Designing a nanobody against an EthD family reductase

The starting design is a nanobody (VHH) modelled against a helical patch and neighbouring strands of an EthD family reductase from Pseudonocardia. All structures and binding outcomes here are computed, and none is measured.

Target: MYLLTATYAHPDDPERFLAHFRDVHSPIVRRFPGLRHLSWSRCETADGTPPPDHLIARVGFADRESALAALASPAGKEAVDDLALFAGAGVRIDLGEEVVEL

Starting nanobody: QVQLQESGGGLVQAGGSLRLSCAASGRTFLLPVMGWFRQAPGKEREFVAAVNLRGPSTYYADSVKGRFTISRDNAKNTVFLQMNSLKPEDTAVYYCAGGPLVTAVDDEELYNYWGKGTQVTVSS

Predicted complex (target, then binder):
């Protein structure tokens, strides 16, 4: 798969962040054309201290062209606009091919 | 919301120089890339230049390399386009644009926020 990975910095209000991400942002992403995979995880540290990043989301497509087309789509533009409402601490978006080893 | 405002357009003689500015306001954390596009009458909008606001990388269309320089002032959320050795072919409306990805920077469809444009006219 080809992954769009979004890494979110630690927000001032983690509960409000998660509620918006789950109830508003994720539904927008589910409308991406060509979407094959959507998952996310809340970050932890091995010793239980607060992690530097809060949440990592993975959005999967068939290839690079499909990922870029999804971002250019109406749903993709809506998702970027929605980041302004909950991701104010920061977000980094990276693209790359997933190499599956198992 | 993000708002982008261009300034610095105008009329200039061939061989002259202009400096365009683009001020960003609102939720500018959404703009790891900012760039310039231009549209001449009767032509499609084309890429001019872009800068990675989170690193040192700059990008230029072949037609402007060596003549145009993109730069930024992060403290003012402002990007500049210094245009030297201007030609009549550079005559266009210049648009500032911003987006969330530093990849395929010449693809206007990946930019989410656009200014209203500023006219640049280069006379012979």
């Amino acid at each position: 798969m080809y992954l769009l990975t979004a890494t979110y910095a630690h927000p001032d209000d983690p509960e409000r962040f998660l509620a918006h991400f789950r109830d508003v942002h994720s539904p927008i992403v589910r409308r991406f054309p060509g979407l094959r995979h959507l998952s996310w995880s809340r970050c932890e540290t091995a010793d239980g201290t607060p992690p530097p990043d809060h949440l990592i989301a993975r959005v999967g497509f068939a290839d690079r062209e499909s990922a870029l087309a999804a971002l250019a789509s109406p749903a993709g533009k809506e998702a970027v606009d929605d980041l302004a409402l909950f991701a104010g601490a920061g977000v980094r978006i990276d693209l790359g091919e997933e190499v599956v080893e198992l | 919301q993000v708002q982008l405002q261009e300034s610095g357009g105008g009329l200039v003689q061939a061989g002259g120089s202009l400096r365009l500015s683009c001020a960003a306001s609102g939720r500018t954390f959404l703009l790891p890339v900012m760039g310039w596009f231009r549209q001449a009458p009767g032509k499609e909008r084309e890429f001019v230049a872009a800068v990675n606001l989170r690193g040192p990388s700059t990008y230029y269309a072949d037609s402007v390399k060596g003549r145009f320089t993109i730069s930024r002032d992060n403290a003012k959320n402002t990007v500049f386009l210094q245009m030297n050795s201007l030609k009549p072919e550079d005559t266009a409306v210049y648009y500032c644009a911003g987006g969330p990805l530093v990849t395929a920077v010449d693809d206007e469809e990946l930019y989410n926020y656009w200014g209203k444009g500023t006219q640049v006219t280069v006379s012979s």

Numbering runs sequentially along each chain, not by an antibody scheme. Every residue cited between 64 and 95 is the target's, and all others are the nanobody's.

The nanobody's CDR1 loop lies over the target's Leu83, Ala84, Ala87 and Gly88, while CDR2 reaches the strand at Val91. CDR3 covers a nonpolar surface formed by Leu68, Leu71, Ala72, Val80 and Ile93, and makes hydrogen bonds to Arg64, Lys77 and Asp81. Each design is compared with the reference, the best design so far, which is initially this one.

Problem: Arg27 in CDR1 rests against the target's Ala84 and hydrogen-bonds to its backbone, and Tyr113 in CDR3 bonds to Asp81. What does R27W/Y113H do?

Solution: It is predicted to diminish binding greatly. The nanobody is no longer placed reliably. Tryptophan may be too bulky, or histidine too short to reach Asp81.

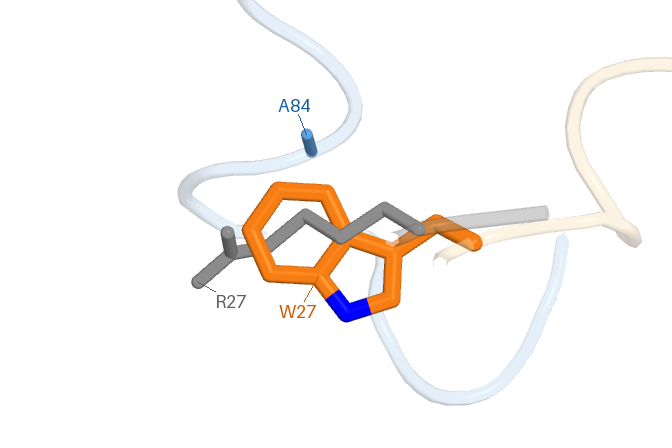
R27W beside the target's Ala84, with the old side chain gray, the new one orange and target residues blue. The close-ups each come from a single predicted structure, whose polar contacts are dashed; only those that persist from model to model count as bonds in the text.

Problem: Leu30 in CDR1 contacts the target's Leu83 and Ala84, and Asn112 in CDR3 touches Val80. How does L30V/N112D fare?

Solution: This design is far inferior by the score, and its position is uncertain. Valine shortens a nonpolar contact, while aspartate brings negative charge near Asp81. Either could be responsible.

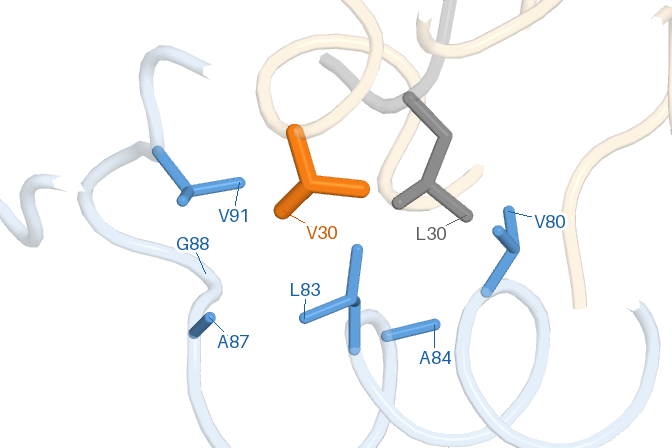
L30V near the target's Leu83 and Ala84.

Problem: Ala104 in CDR3 only grazes the target's Arg64 and Leu68, and Asn112 lies against Val80. What follows from A104V/N112Q?

Solution: The pair is predicted to diminish binding. Val104 meets Leu68, and Gln112 keeps Val80 while bonding to Asp81 and the Lys77 backbone. However, the Thr103–Arg64 and Tyr111–Lys77 bonds disappear, and Leu101 trades Ile93 for Leu95. The larger side chains may buy new contacts by displacing the loop.

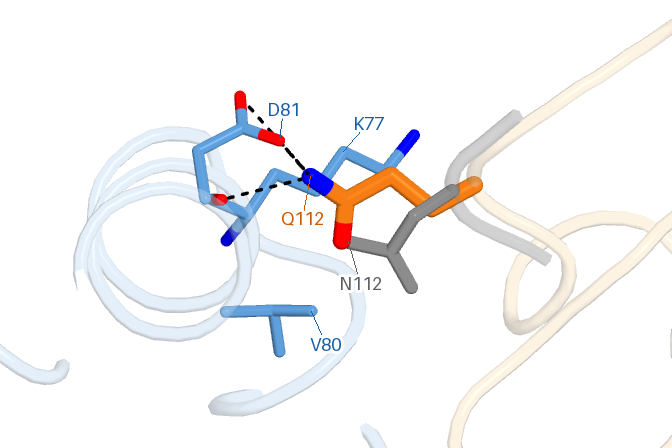
N112Q with the target's Lys77, Val80 and Asp81.

Problem: In CDR3, Pro100 sits on the target's Val80, and Leu101 on Leu71 and Ile93. What is the effect of P100R/L101I?

Solution: Predicted binding falls steeply, and no dependable arrangement emerges. Replacing a rigid proline with a flexible, charged residue plausibly suits this greasy surface poorly, though isoleucine's different branching may also contribute.

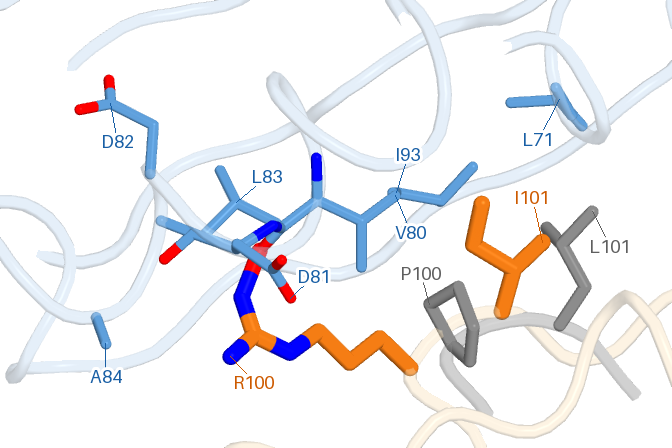
P100R/L101I near the target's Leu71, Val80 and Ile93.

Problem: Glu109 in CDR3 hydrogen-bonds through its backbone to the target's Lys77. How does E109I compare?

Solution: It is inferior by the score. Ile109 keeps the backbone bond and adds contact with Ala72, so the contacts do not explain the decline. Losing a negative charge near the positive lysine might.

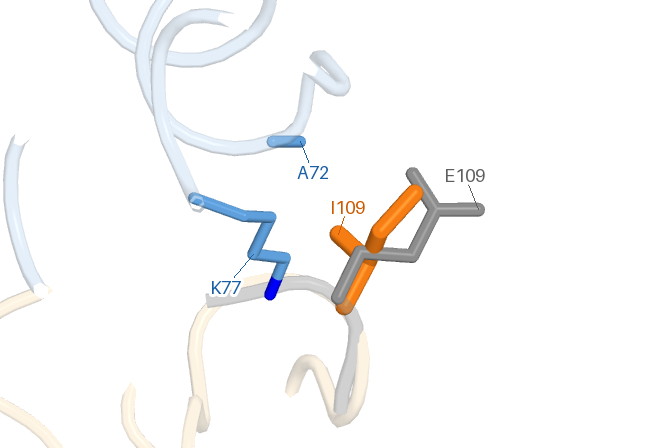
E109I with the target's Ala72 and Lys77.

Problem: Tyr111 in CDR3 also bonds to the target's Lys77 through its backbone. What happens with Y111N?

Solution: This single mutation is predicted to diminish binding sharply, leaving the docking unresolved. Asparagine offers the same backbone atoms, so the aromatic ring may matter indirectly, by holding CDR3 in shape.

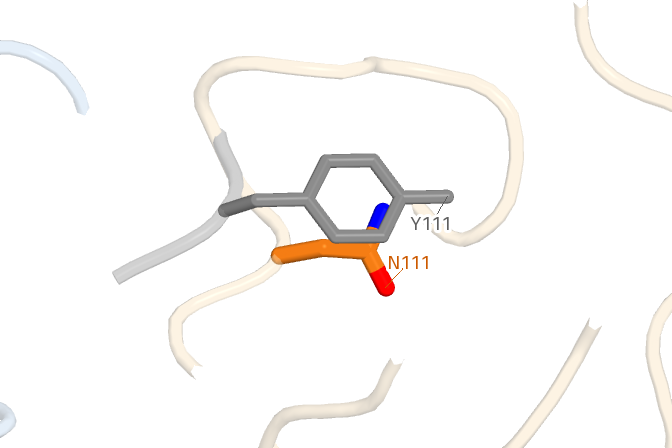
Y111N, with no target residue close enough to be drawn.

Problem: Thr103 in CDR3 hydrogen-bonds to the target's Arg64. What does T103L bring?

Solution: The design is about level with the reference by the score. Leu103 gives up that bond and settles against Leu95, while the Arg54–Val91 bond and Leu101–Ile93 contact lapse. The new nonpolar contact may offset these losses.

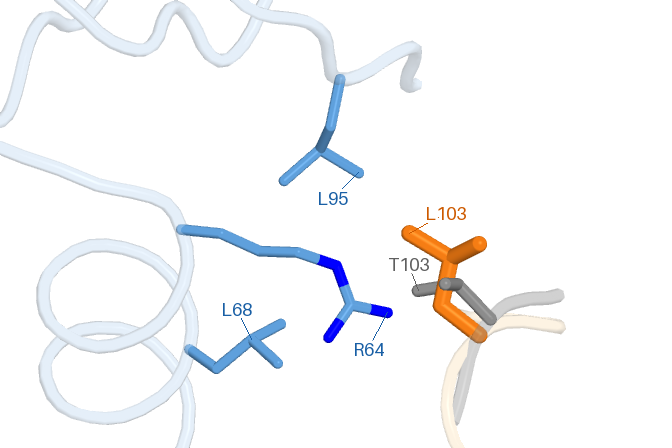
T103L with the target's Arg64, Leu68 and Leu95.

Problem: Arg54 in CDR2 bonds to the backbone of the target's Val91, and Ala104 brushes Arg64 and Leu68. How does R54T/A104R perform?

Solution: It is inferior by the score, with no trustworthy placement. Threonine is probably too short to reach Val91, and Arg104 may be repelled by Arg64, but their effects cannot be separated.

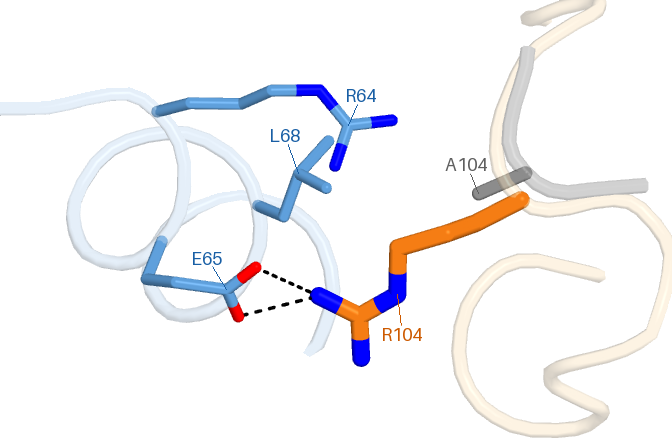
A104R near the target's Arg64, Glu65 and Leu68.

Problem: Phe29 in CDR1 spreads over the target's Leu83, Ala84, Ala87 and Gly88, and Leu101 touches Leu71 and Ile93. What comes of F29L/L101V?

Solution: These mutations are predicted to diminish binding. Val101 retains both partners, but Leu29 merely skims Gly88, Ala89 and Val91. Suspicion therefore falls on the missing ring, whose flat face suits a surface of small residues.

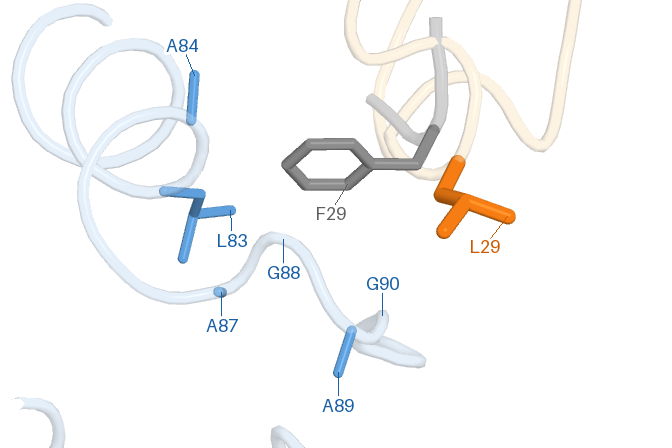
F29L near the target's Leu83, Ala84, Ala87 and Gly88.

Problem: Glu109 bonds through its backbone to the target's Lys77, and Tyr113 bonds to Asp81. Where does E109R/Y113M rank?

Solution: By the score it is inferior, and the model cannot settle on a binding mode. Arginine puts positive charge near the lysine, and methionine has no hydroxyl to offer Asp81. Both are plausible costs.

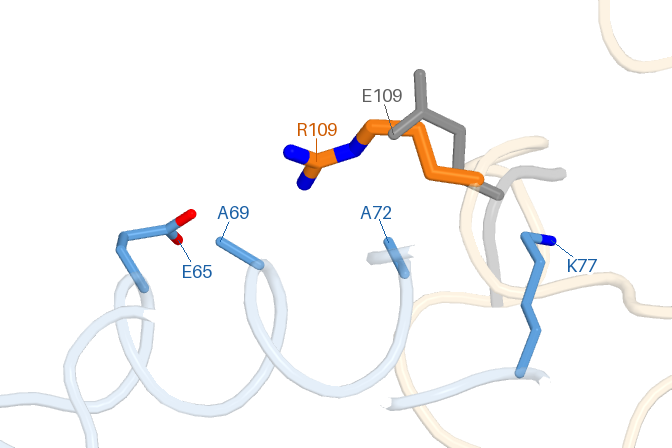
E109R near the target's Ala72 and Lys77.

Problem: Arg27 touches the target's Ala84 and bonds to its backbone. What does R27H change?

Solution: It is predicted to boost binding, and this design becomes the reference. His27 stays against Ala84 without the hydrogen bond, Phe29 gains Val91, and Leu30 lets go of Ala84. A compact ring may allow CDR1 to seat more comfortably.

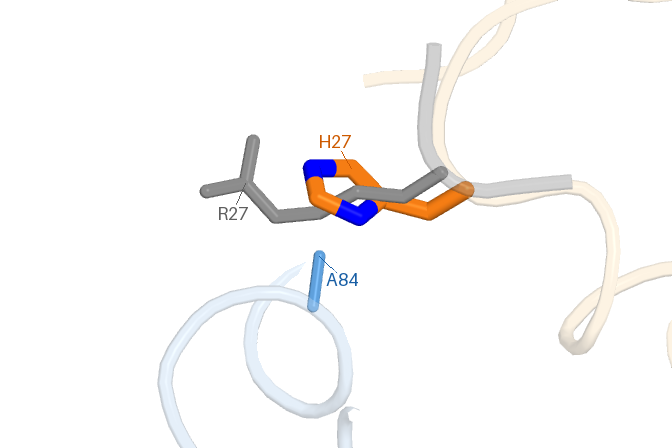
R27H beside the target's Ala84.

Problem: Arg54 now only grazes the target's Val91 and Arg92, while Thr103 still bonds to Arg64. How does R54N/T103V do?

Solution: The result is superior by the score, so both mutations enter the reference. Asn54 has no lasting target contact, Val103 leans on Leu95, and Pro100 picks up Ile93. Closer nonpolar packing by CDR3 is a possible reason, although leucine at 103 also reached Leu95 without an overall gain.

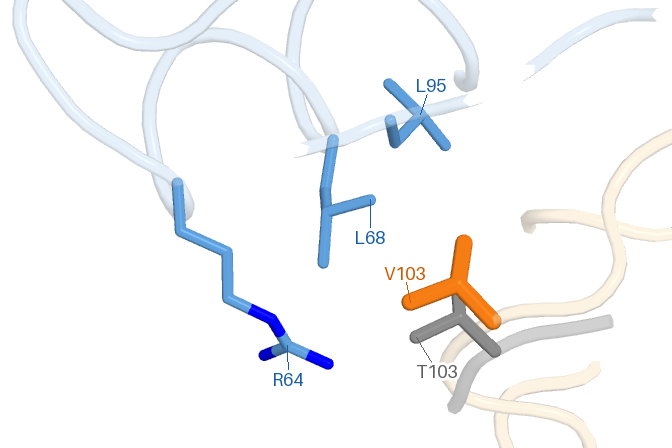
T103V with the target's Arg64, Leu68 and Leu95.

Problem: Glu109 makes its backbone bond to the target's Lys77, and Leu110 in CDR3 nestles among Leu68, Leu71 and Ala72. What results from E109F/L110Q?

Solution: A large loss of binding is predicted, and the complex becomes ill-defined. The design removes the acid near Lys77 and puts a polar amide on a hydrophobic patch, either of which could hurt.

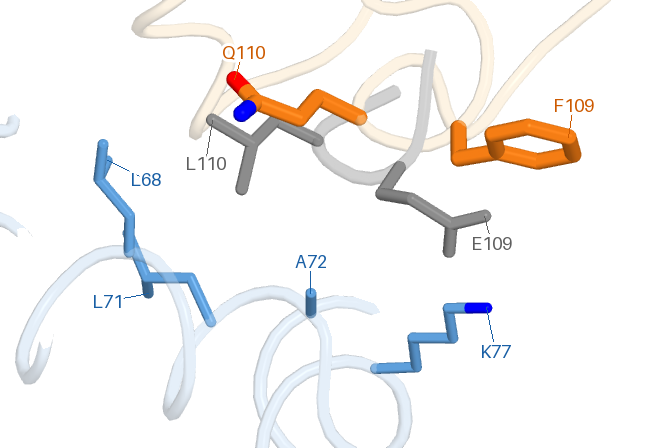
E109F/L110Q with the target's Leu68, Leu71, Ala72 and Lys77.

Problem: Phe29 now covers the target's Ala87, Gly88 and Val91, and Leu110 contacts Leu68, Leu71 and Ala72. What about F29Y/L110I?

Solution: The design is far inferior by the score and lacks a reliable orientation. Both mutations are chemically mild, which suggests that at least one site is sensitive to shape, whether to an added hydroxyl or a shifted branch.

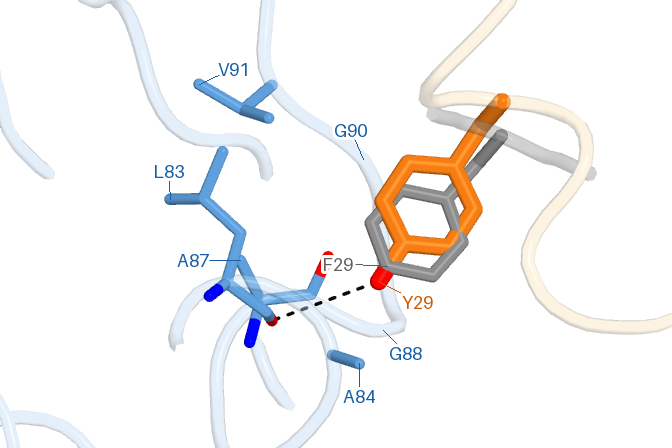
F29Y near the target's Ala87, Gly88 and Val91.

Problem: Neither Leu31 in CDR1 nor Asn54 in CDR2 touches the target consistently. What does L31I/N54R do?

Solution: It is predicted to boost binding and becomes the reference. Ile31 still has no stable contact, and the restored Arg54 just brushes Val91. The Pro100–Ile93 and Val103–Leu95 contacts vanish, so the interface offers no clear explanation for the gain.

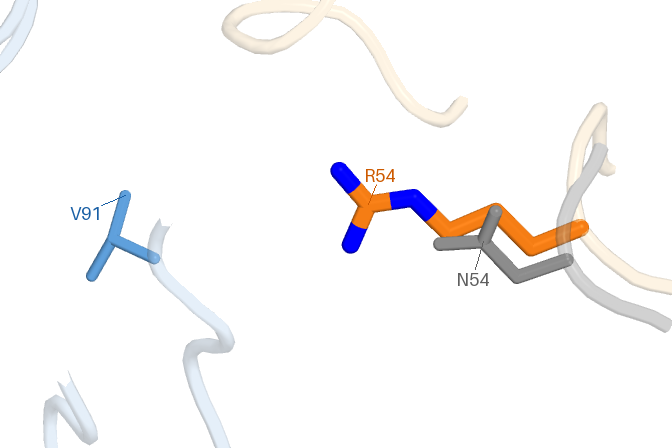
N54R near the target's Val91.

Problem: Glu109 continues to bond through its backbone to the target's Lys77. How does E109D compare?

Solution: Predicted binding is essentially unchanged, and the reference keeps glutamate. Asp109 preserves both the bond and the negative charge. Set beside the isoleucine result, this suggests that charge matters more here than length.

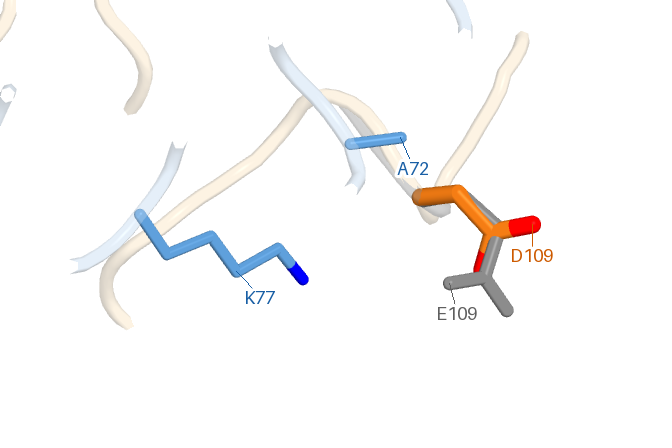
E109D with the target's Ala72 and Lys77.

Problem: Leu110 lies against the target's Leu68, Leu71 and Ala72, and Tyr113 bonds to Asp81. What is the outcome of L110F/Y113I?

Solution: Together they are predicted to diminish binding severely, and no convincing complex forms. Phenylalanine may crowd the leucine's site, while isoleucine cannot make the side-chain bond to Asp81.

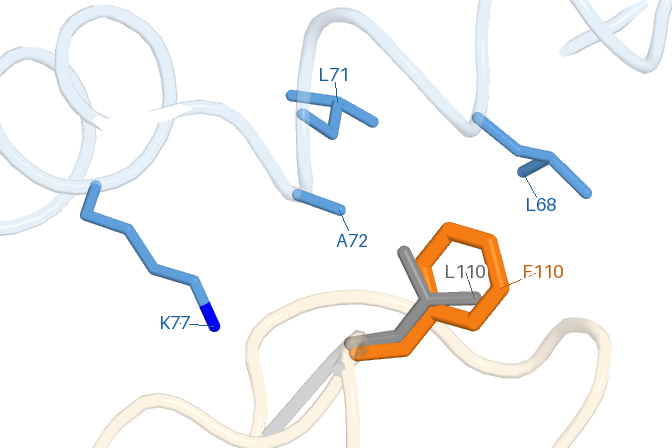
L110F laid onto the earlier design's pose, with the target's Leu68, Leu71, Ala72 and Lys77.

Problem: Pro32 in CDR1 has no regular target contact, whereas Leu110 touches Leu68, Leu71 and Ala72. How does P32R/L110F fare?

Solution: It is far inferior by the score. Arg32 grazes Arg92 and Leu30 regains Ala84, but Phe110 holds only Leu68 and Ala72. Glu109 and Tyr111 lose their bonds to Lys77, as does Tyr113 to Asp81. The larger ring may lift this stretch of CDR3 away, though removing the proline could also matter.

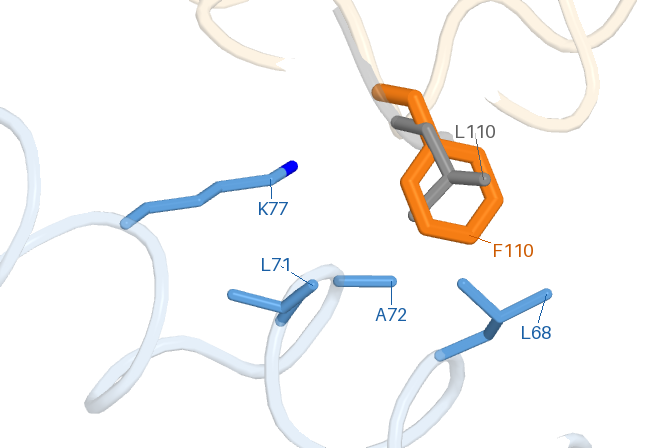
L110F with the target's Leu68, Leu71, Ala72 and Lys77.

Problem: Leu30 rests on the target's Leu83, and Asn112 on Val80. What does L30I/N112T yield?

Solution: The pair is predicted to diminish binding. Both positions keep their partners, Ile30 adds Ala84, Thr112 adds Lys77, and the framework's Gln1 gains a backbone bond to Asp81. These added contacts leave the decline unexplained.

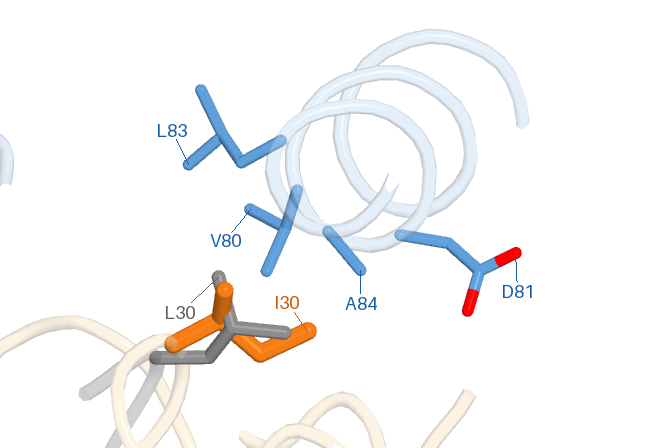
L30I with the target's Val80, Asp81, Leu83 and Ala84.

The best design overall is the reference reached with L31I/N54R. It differs from the start by R27H/L31I/T103V, is far superior by the score, and has a confidently predicted interface.

Final nanobody: QVQLQESGGGLVQAGGSLRLSCAASGHTFLIPVMGWFRQAPGKEREFVAAVNLRGPSTYYADSVKGRFTISRDNAKNTVFLQMNSLKPEDTAVYYCAGGPLVVAVDDEELYNYWGKGTQVTVSS

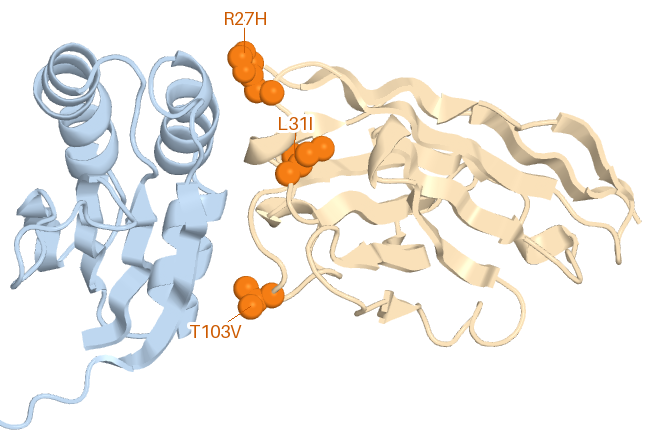
The final complex, with the target pale blue, the nanobody pale orange and the side chains that differ from the start as orange spheres.

The predictions favor a binder that covers this target's nonpolar surface with closely fitting side chains. In CDR3, that means Leu110 against the target's Leu68, Leu71 and Ala72, Leu101 on Leu71, and Pro100 and Asn112 on Val80. In CDR1, it means Phe29 over Ala84, Ala87 and Gly88, Leu30 on Leu83, and a compact His27 beside Ala84, which Gln1 also touches. Ile31 and Val103 belong to the best design, but neither is tested alone or holds a steady contact there.

The favored polar links are backbone bonds from positions 109 and 111 to Lys77, and a bond from Tyr113 to Asp81. Position 109 does best with either acid, and position 111 with its tyrosine.

The predictions argue against dropping that acid or shrinking Tyr111 to asparagine. They also discourage replacing Phe29, Leu110 or Tyr113, or enlarging Ala104, although this evidence comes from paired mutations. Above all, they favor keeping the loops well seated over simply adding contacts.